# Designing a nanobody against a HEAT repeat domain-containing protein

The target is a HEAT repeat domain-containing protein, or possibly one domain of it. Its binding site combines an N-terminal strand with neighboring helices and loops. All structures and outcomes here come from computation, and none has been measured experimentally.

Target sequence: MLSYFTDELPPAIQSVIQSPAGTTFEQIANQAVSALTMLDSPDVQSTAGQSVLVFLQGRGDSRQQEFVDRALQVMDKFPNYPRPRAAVALQALKTLAQKAS

Starting nanobody: QVQLVESGGGPVEAGGSLRLSCAASGRTDDIKTTAWFRQAPGKEREFLSVLYWNINLVSIADSVKGRFTMSRDPAKITVYLQMNGLKPEDTAVYYCAAGKFSYIRIDRPDDEFYDWGQGTQVTVSS

This is the structural model for those sequences.
């Protein structure tokens, strides 16, 4: 079990990466999508999105884990391009939230 | 190639504190993560903490949370491990390692961390 610390994220994202152990994978992803869509800056969205995906590593089932890892791998291909990075993170988190409805 | 040099280890009494440093040199522009591990005699290498440089995020193992704190000096590509409340069971060689990816598999550190320091010995006496 890991704990996560940072001092440079929006408060809503800080709350997400401090989620207690009982918070479900889908709840975390949903909260992250809500928080990310309210941010104006692709740089901030990219940083916040990566932080949530890193927090989700080691949570969920093996399919969800592989999906999180692949999303981070895709983001690594765009190290200096905040808009594609933000788009990948947001799209991945929407998928992980399992928004069937 | 990245060269990593740990420092700050040594003997310390139980309850004491140490601050380890890991300085990186060489081709440091590809470093995405820097991590601390330790290995006690006869035991497997244990993950302690990792810093994600581009997002300034630290993950730390719950077994040492509250006693150990990881930080960085961004100007020098240097990380620190502040160790407080040391116990004899903290006796180990402490390693830093550099990774080139934003994802890690802490159960497979050789797959994620390609450049390792030589290690620094920490010995906690009772």
């Amino acid at each position: 079990m890991l704990s996560y610390f940072t001092d440079e994220l929006p408060p809503a994202i800080q709350s997400v990466i401090q989620s207690p152990a009982g918070t479900t994978f889908e709840q975390i992803a949903n909260q992250a999508v809500s928080a990310l869509t309210m941010l104006d800056s692709p740089d901030v969205q990219s940083t916040a999105g990566q932080s949530v995906l890193v927090f989700l590593q080691g949570r969920g089932d093996s399919r969800q884990q592989e999906f999180v890892d692949r999303a981070l791998q895709v983001m690594d291909k765009f190290p200096n391009y905040p808009r594609p990075r933000a788009a990948v993170a947001l799209q991945a988190l929407k998928t992980l939230a399992q928004k069937a409805s | 190639q990245v060269q990593l040099v740990e420092s700050g280890g040594g003997p310390v009494e139980a309850g004491g504190s140490l601050r380890l440093s890991c300085a990186a040199s060489g081709r440091t522009d590809d470093i995405k993560t820097t991590a601390w591990f330790r290995q006690a005699p006869g035991k497997e290498r244990e993950f302690l903490s990792v810093l994600y440089w581009n997002i300034n995020l630290v993950s730390i193992a719950d077994s040492v949370k509250g006693r150990f704190t990881m930080s960085r000096d961004p100007a020098k590509i240097t990380v620190y491990l502040q160790m407080n409340g040391l116990k004899p069971e903290d006796t180990a060689v402490y390693y830093c390692a550099a990774g080139k990816f934003s994802y890690i598999r802490i159960d497979r550190p050789d797959d994620e961390f390609y450049d390792w320091g030589q290690g620094t010995q920490v010995t906690v006496s009772s």

Numbering runs sequentially along each chain, without an antibody numbering scheme. Initially, the nanobody's CDR2 loop and adjoining framework lie along target Met1 to Thr6, with CDR2 also reaching the helix bearing Gln50 and Val54. CDR3 meets the target helix spanning Asp69 to Asp76. Each round makes two changes to the best design so far and is judged against it.

Round 1. Tyr52Asp and Asn56Arg alter CDR2, where the tyrosine rests against target Val54 and the asparagine forms a backbone hydrogen bond with target Thr6. The design ranks far worse, and no reliable complex is predicted. Putting a charge where an aromatic ring covered valine may be costly, though the arginine could also contribute.

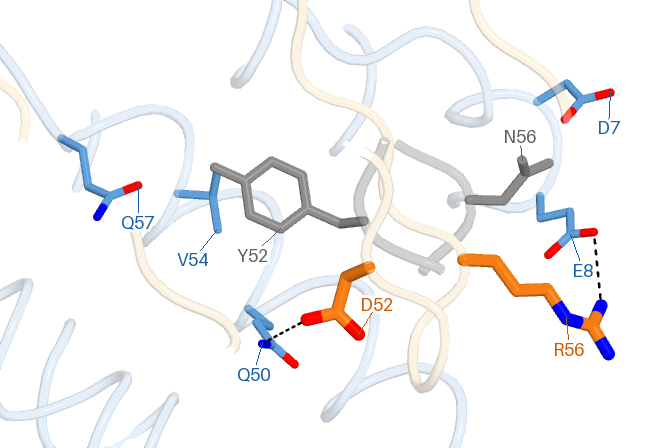
Tyr52Asp and Asn56Arg near target Glu8, Val54 and Gln57, with old side chains gray, new ones orange and target residues blue. In every panel, a dashed line is a polar contact in that particular model; the discussion ignores those that don't recur across predictions.

Round 2. Leu57Ile and Val58Ile come next in CDR2. The leucine nestles among target Tyr4, Thr6, Ser51 and Val54, while the valine pairs its backbone with target Phe5. The result ranks far worse, with no dependable placement. Isoleucine branches closer to the backbone than leucine and may fit that pocket poorly.

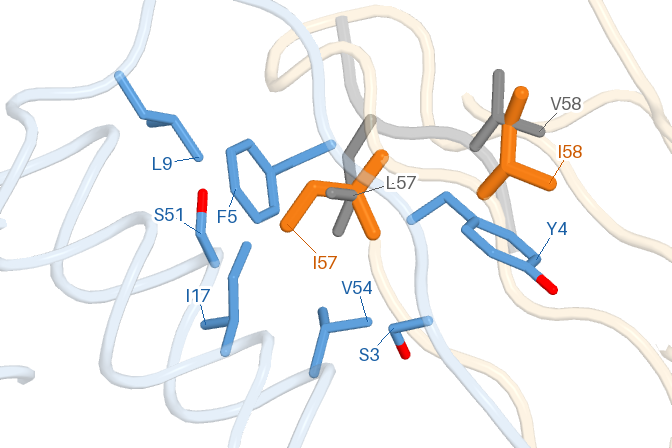
Leu57Ile and Val58Ile beside target Tyr4, Phe5, Ser51 and Val54.

Round 3. Tyr52Asn and Asn56Ala revisit the residues contacting target Val54 and Thr6. This pair ranks far worse and leaves the binding mode uncertain. Asparagine is neutral, so aspartate's charge may not have been the whole problem earlier; losing the ring could matter too.

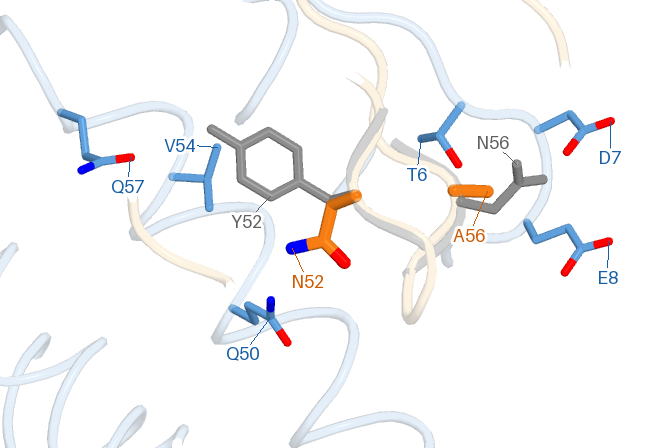
Tyr52Asn and Asn56Ala, overlaid on the earlier design's pose, near target Thr6, Val54 and Gln57.

Round 4. Leu57Ile, in the pocket by target Tyr4, is paired with Tyr103Leu in CDR3, whose tyrosine lies against target Leu72 and Gln73. The variant ranks far worse, without a credible pose. Both designs containing Ile57 have fared this way, which casts suspicion on it without isolating it.

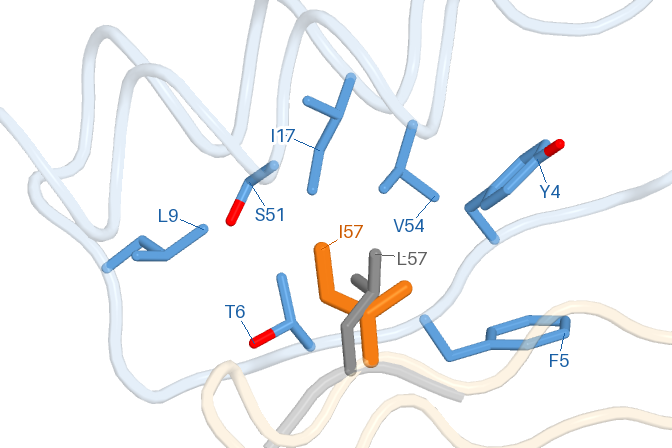
Leu57Ile among target Tyr4, Thr6, Ser51 and Val54.

Round 5. Ile55Arg replaces a CDR2 side chain touching target Thr47, Gln50 and Ser51, and Asn56Tyr changes its neighbor at target Thr6. The design ranks far worse and cannot be placed with confidence. Two bulky replacements may crowd this end of the loop.

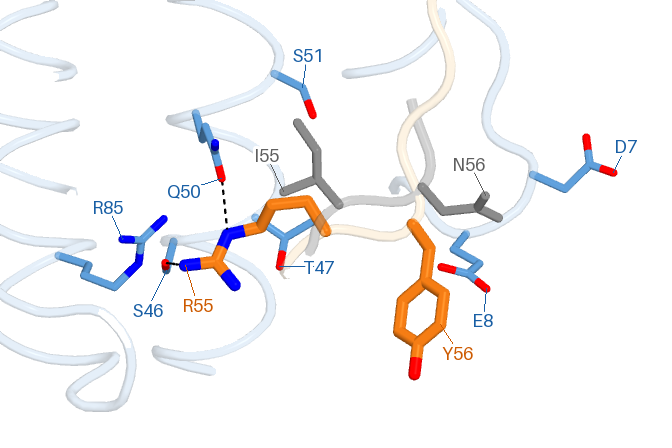
Ile55Arg and Asn56Tyr near target Glu8, Thr47, Gln50 and Ser51.

Round 6. Leu57Asn and Ser59Leu change two CDR2 residues that both lean on target Tyr4. The combination ranks far worse. Asn57 hydrogen-bonds to target Tyr4, Thr6 and Ser51, and Leu59 touches target Leu2, Tyr4 and Val54, but binder Arg105 loses its salt bridge to target Asp69. New hydrogen bonds may not repay the cost of pulling a polar group out of water and giving up leucine's fit.

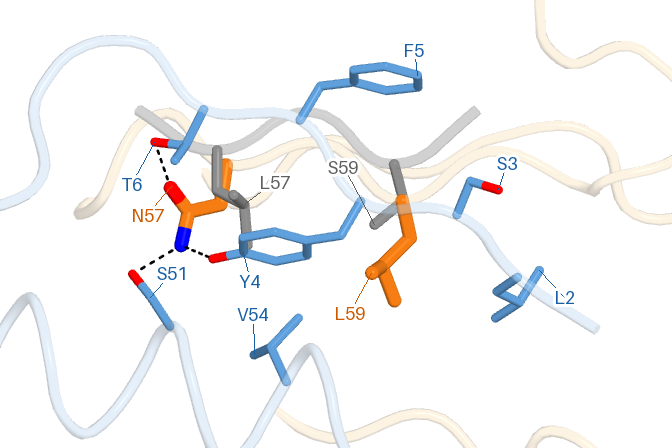
Leu57Asn and Ser59Leu beside target Leu2, Tyr4, Thr6 and Ser51.

Round 7. In CDR3, Tyr103Lys removes the ring against target Leu72 and Gln73, and Arg105Val removes the partner of target Asp69. This ranks far worse, and the prediction yields no trustworthy arrangement. Disturbing both contacts together may leave the loop poorly anchored.

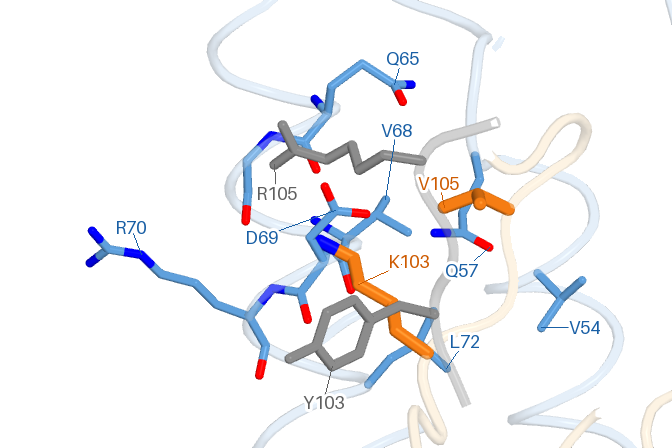
Tyr103Lys and Arg105Val, overlaid on the earlier design's pose, near target Asp69 and Leu72.

Round 8. Ser59Asn and Tyr103Trp enlarge the residues facing target Tyr4 and target Leu72 and Gln73, respectively. The outcome ranks far worse. Trp103 additionally reaches target Asp76, but Asn59 merely grazes target Val54, and the binder loses some contact with target Leu2, Ser3 and Ser51. The fit along the strand seems to loosen.

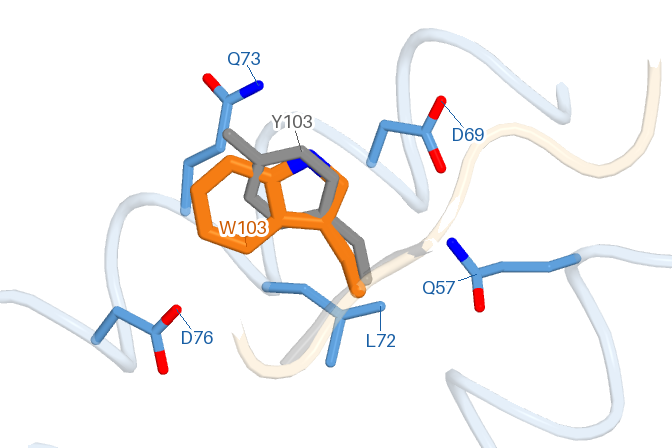
Tyr103Trp beside target Leu72, Gln73 and Asp76.

Round 9. Tyr52Leu changes the cover over target Val54, and Val58Leu changes the residue paired with target Phe5. The design ranks far worse. Leu58 keeps the backbone hydrogen bond, but Leu52 only brushes target Gln50 and Val54. A new salt bridge from binder Arg72 to target Glu8 does not rescue it. Hydrophobicity alone appears insufficient at position 52, which may need tyrosine's reach.

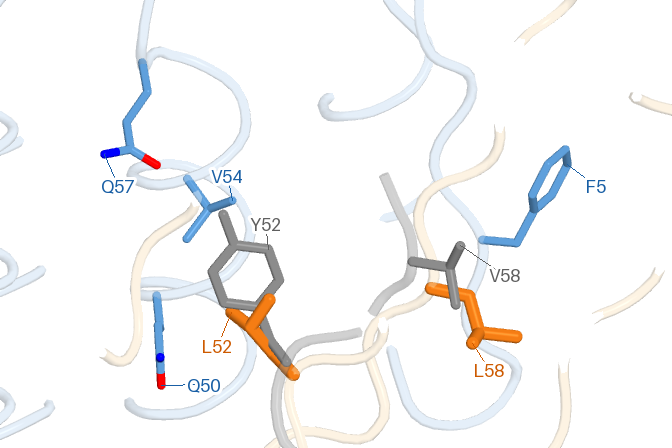
Tyr52Leu and Val58Leu near target Phe5, Gln50 and Val54.

Round 10. Tyr103Phe removes the hydroxyl from the ring beside target Leu72 and Gln73, while Ile104Pro replaces a CDR3 residue skimming target Gln57. Together they rank far worse. Phe103 contacts target Gln50, Val54, Leu72 and Asp76, Pro104 makes no lasting contact, and binder Ser102 loses its backbone hydrogen bond to Asp76. Proline's rigid backbone may reshape the loop.

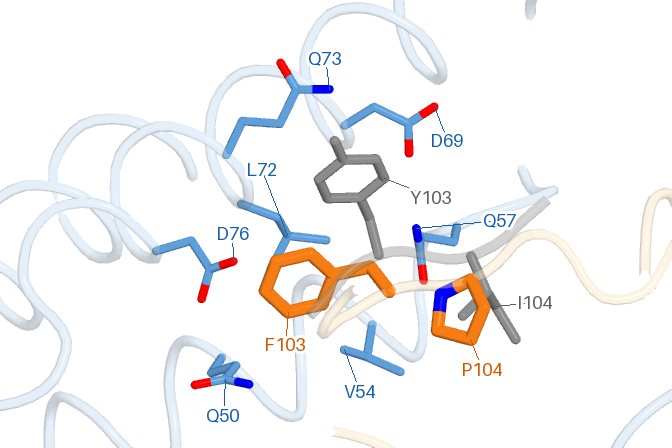
Tyr103Phe and Ile104Pro near target Gln57, Leu72 and Asp76.

Round 11. Ile55Leu reshapes the side chain against target Thr47, Gln50 and Ser51, and Ile104Gln makes the residue near target Gln57 polar. The variant ranks far worse, with no convincing complex. The starting contacts do not explain so large an effect.

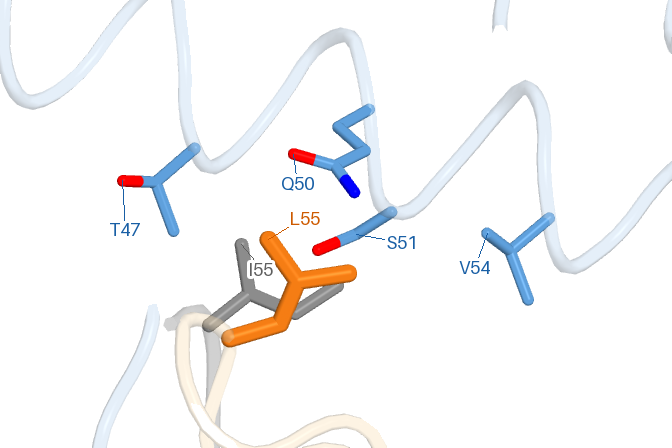
Ile55Leu beside target Thr47, Gln50 and Ser51.

Round 12. Val58Ile extends the residue paired with target Phe5, and Arg105Asn gives up the salt bridge to target Asp69. The design ranks better, and both changes are carried forward. Ile58 preserves the backbone pairing and Asn105 has no persistent target contact. Binder Ile106 now meets target Gln57, while Ile60 loses packing against target Ser3. Isoleucine suits a strand and CDR3 may settle differently, but neither change can take sole credit. Ile58's acceptance here points further toward Leu57Ile as the trouble in round 2.

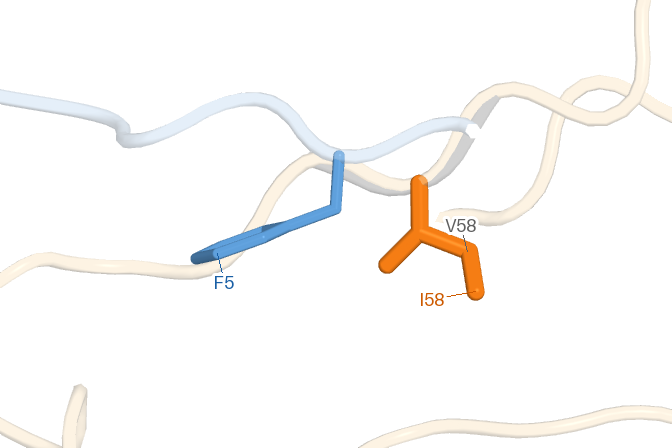
Val58Ile alongside target Phe5.

Round 13. Asn54Met replaces a CDR2 residue hydrogen-bonded to target Gln50, and Ser102Lys replaces a CDR3 residue holding target Asp76 through side chain and backbone. The pair ranks far worse, with no reliable orientation. Lysine complements aspartate in charge, but these close hydrogen bonds probably favor short polar groups.

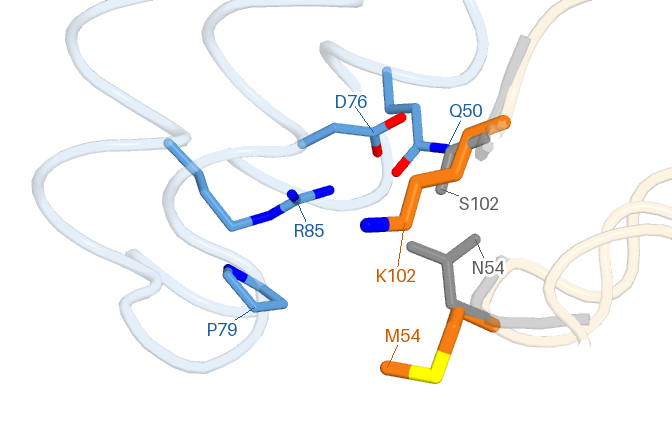
Asn54Met and Ser102Lys, overlaid on the earlier design's pose, near target Gln50 and Asp76.

Round 14. Ser59Gly removes a side chain now touching target Leu2 and Tyr4, and Tyr103Arg replaces the ring now against target Leu72, Gln73 and Asp76. This ranks better and becomes the best design so far. Gly59 lightly contacts the strand, while Arg103 restores a salt bridge to target Asp69 from a new position. Binder Tyr52 and Ser102 gain hydrogen bonds to target Gln57 and Gln50, respectively, although binder Asp62 loses some strand contacts. Charge pairing and extra room at position 59 may both help.

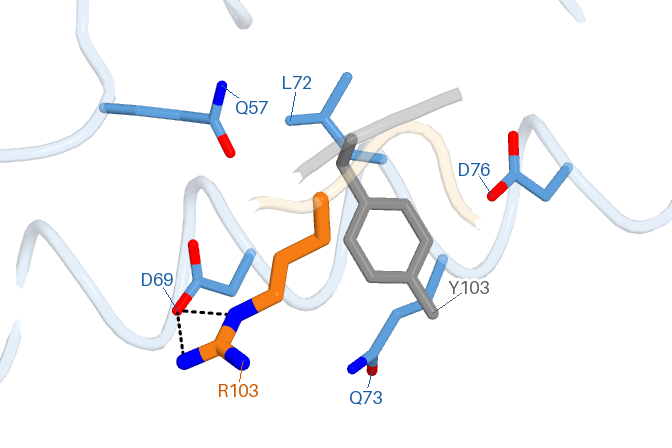
Tyr103Arg near target Asp69, Leu72 and Gln73.

Round 15. Asn54Arg changes the hydrogen-bond partner of target Gln50, and Gly59Arg adds a long side chain beside target Leu2, Ser3 and Tyr4. The result ranks far worse, and its position on the target is unresolved. Either site may lack room for arginine.

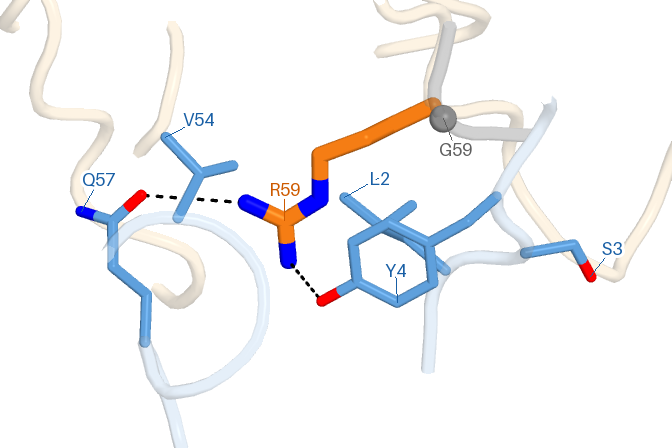
Gly59Arg near target Leu2, Ser3 and Tyr4.

Round 16. Ser102Ile removes the hydroxyl that bonds to target Gln50 and Asp76, and Arg103His replaces the partner of target Asp69. The design ranks worse. Ile102 lies against target Gln50, Leu72, Met75 and Asp76, His103 against Asp69, Leu72 and Gln73, and both make backbone hydrogen bonds with Asp76. Broader contact apparently fails to offset the lost side-chain hydrogen bonds and salt bridge.

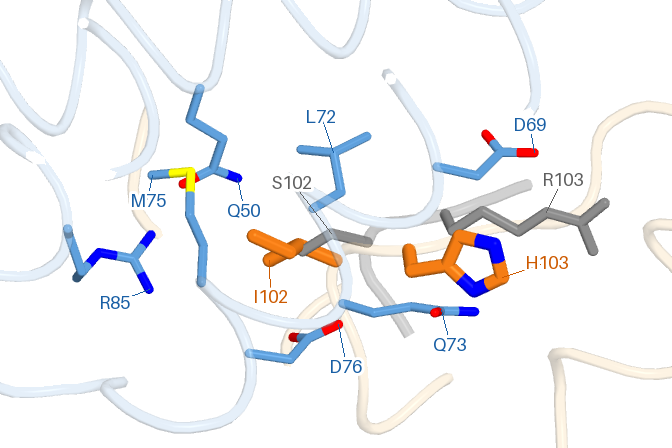
Ser102Ile and Arg103His near target Gln50, Asp69, Leu72 and Asp76.

Round 17. Tyr52Asp replaces the tyrosine that now engages both target Val54 and Gln57, and Gly59Met adds bulk by target Tyr4. The variant ranks far worse, with no believable pose. This fits the earlier suggestions that position 52 needs its ring and position 59 has little space.

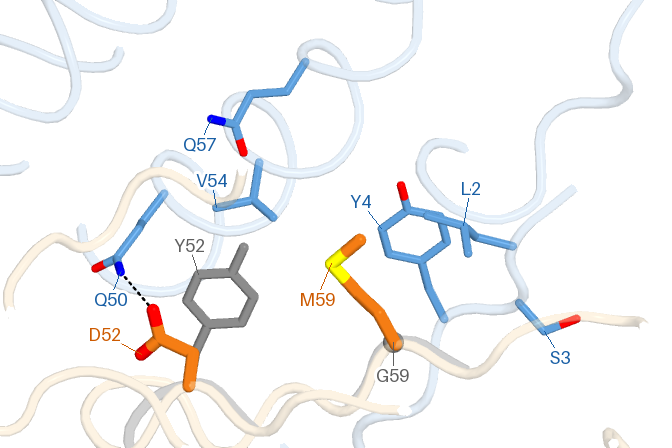
Tyr52Asp and Gly59Met near target Tyr4, Val54 and Gln57.

Round 18. Gly59Ser restores the original residue by target Tyr4, and Ile104Val shortens a residue whose backbone now bonds to target Gln57. The design ranks worse. Ser59 rests on Tyr4, Val104 keeps the backbone bond, and binder Asp62 regains its strand contacts, but binder Ile106 leaves Gln57. That loss may matter, although the contacts give no clear explanation.

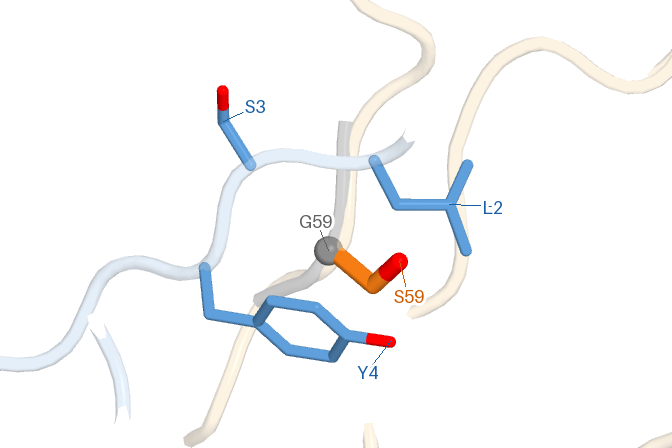
Gly59Ser beside target Leu2, Ser3 and Tyr4.

Round 19. Ile55Thr shrinks the residue against target Thr47, Gln50 and Ser51, and Arg103Leu removes the charge facing target Asp69. This ranks far worse. Thr55 no longer reaches Ser51, Leu103 touches target Asp69 and Gln73 without a salt bridge, and binder Tyr52 and Ile106 lose their contacts with target Gln57. Both helical faces appear less well engaged.

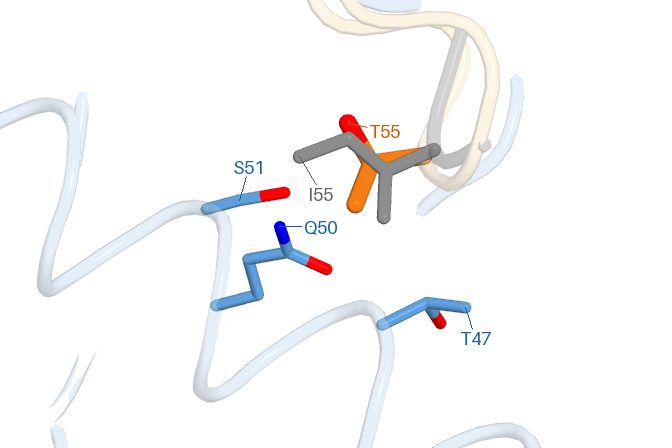
Ile55Thr beside target Thr47, Gln50 and Ser51.

The overall best is the round 14 design, carrying Val58Ile, Ser59Gly, Tyr103Arg and Arg105Asn. It ranks better than the start, and its interface is predicted with confidence.

Final nanobody: QVQLVESGGGPVEAGGSLRLSCAASGRTDDIKTTAWFRQAPGKEREFLSVLYWNINLIGIADSVKGRFTMSRDPAKITVYLQMNGLKPEDTAVYYCAAGKFSRINIDRPDDEFYDWGQGTQVTVSS

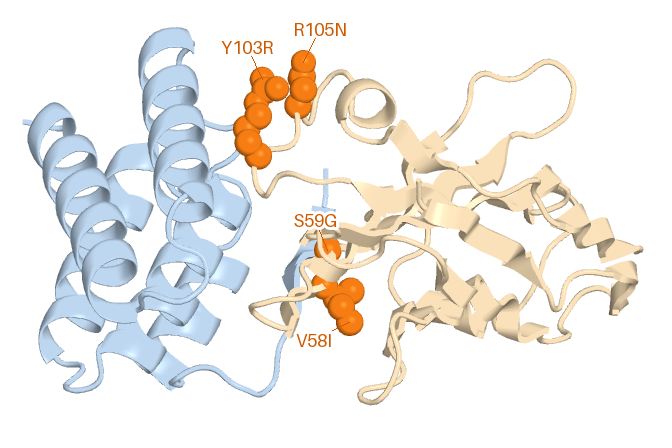
The final complex, with the target pale blue, the binder pale orange and side chains that differ from the start as orange spheres.

Because changes always came in pairs, what this target wants from each position remains an inference. Along its N-terminal strand, the predictions favor backbone pairing from binder Ile58, Ile60 and Asp62, supported by framework Phe47 and Lys65. They favor leucine at binder position 57, between strand and helix, and a very small residue at 59, with glycine in the best design.

On the helices, they favor binder Tyr52 spanning target Val54 and Gln57, a branched hydrophobic Ile55 against target Thr47 and Ser51, and short polar side chains at binder Asn54 and Ser102 for target Gln50 and Asp76. Binder Asn56 bonds to target Thr6 and Glu8, while Ile104 and Ile106 engage target Gln57. Arginine at binder position 103 is the favored partner for target Asp69; lysine there fared badly in its only pairing.

The predictions discourage losing the ring at binder position 52, changing leucine at 57 even to isoleucine, placing long side chains at 54, 59 or 102, and putting proline at 104. They also warn against trading CDR3's hydrogen bonds and salt bridge for broader nonpolar contact.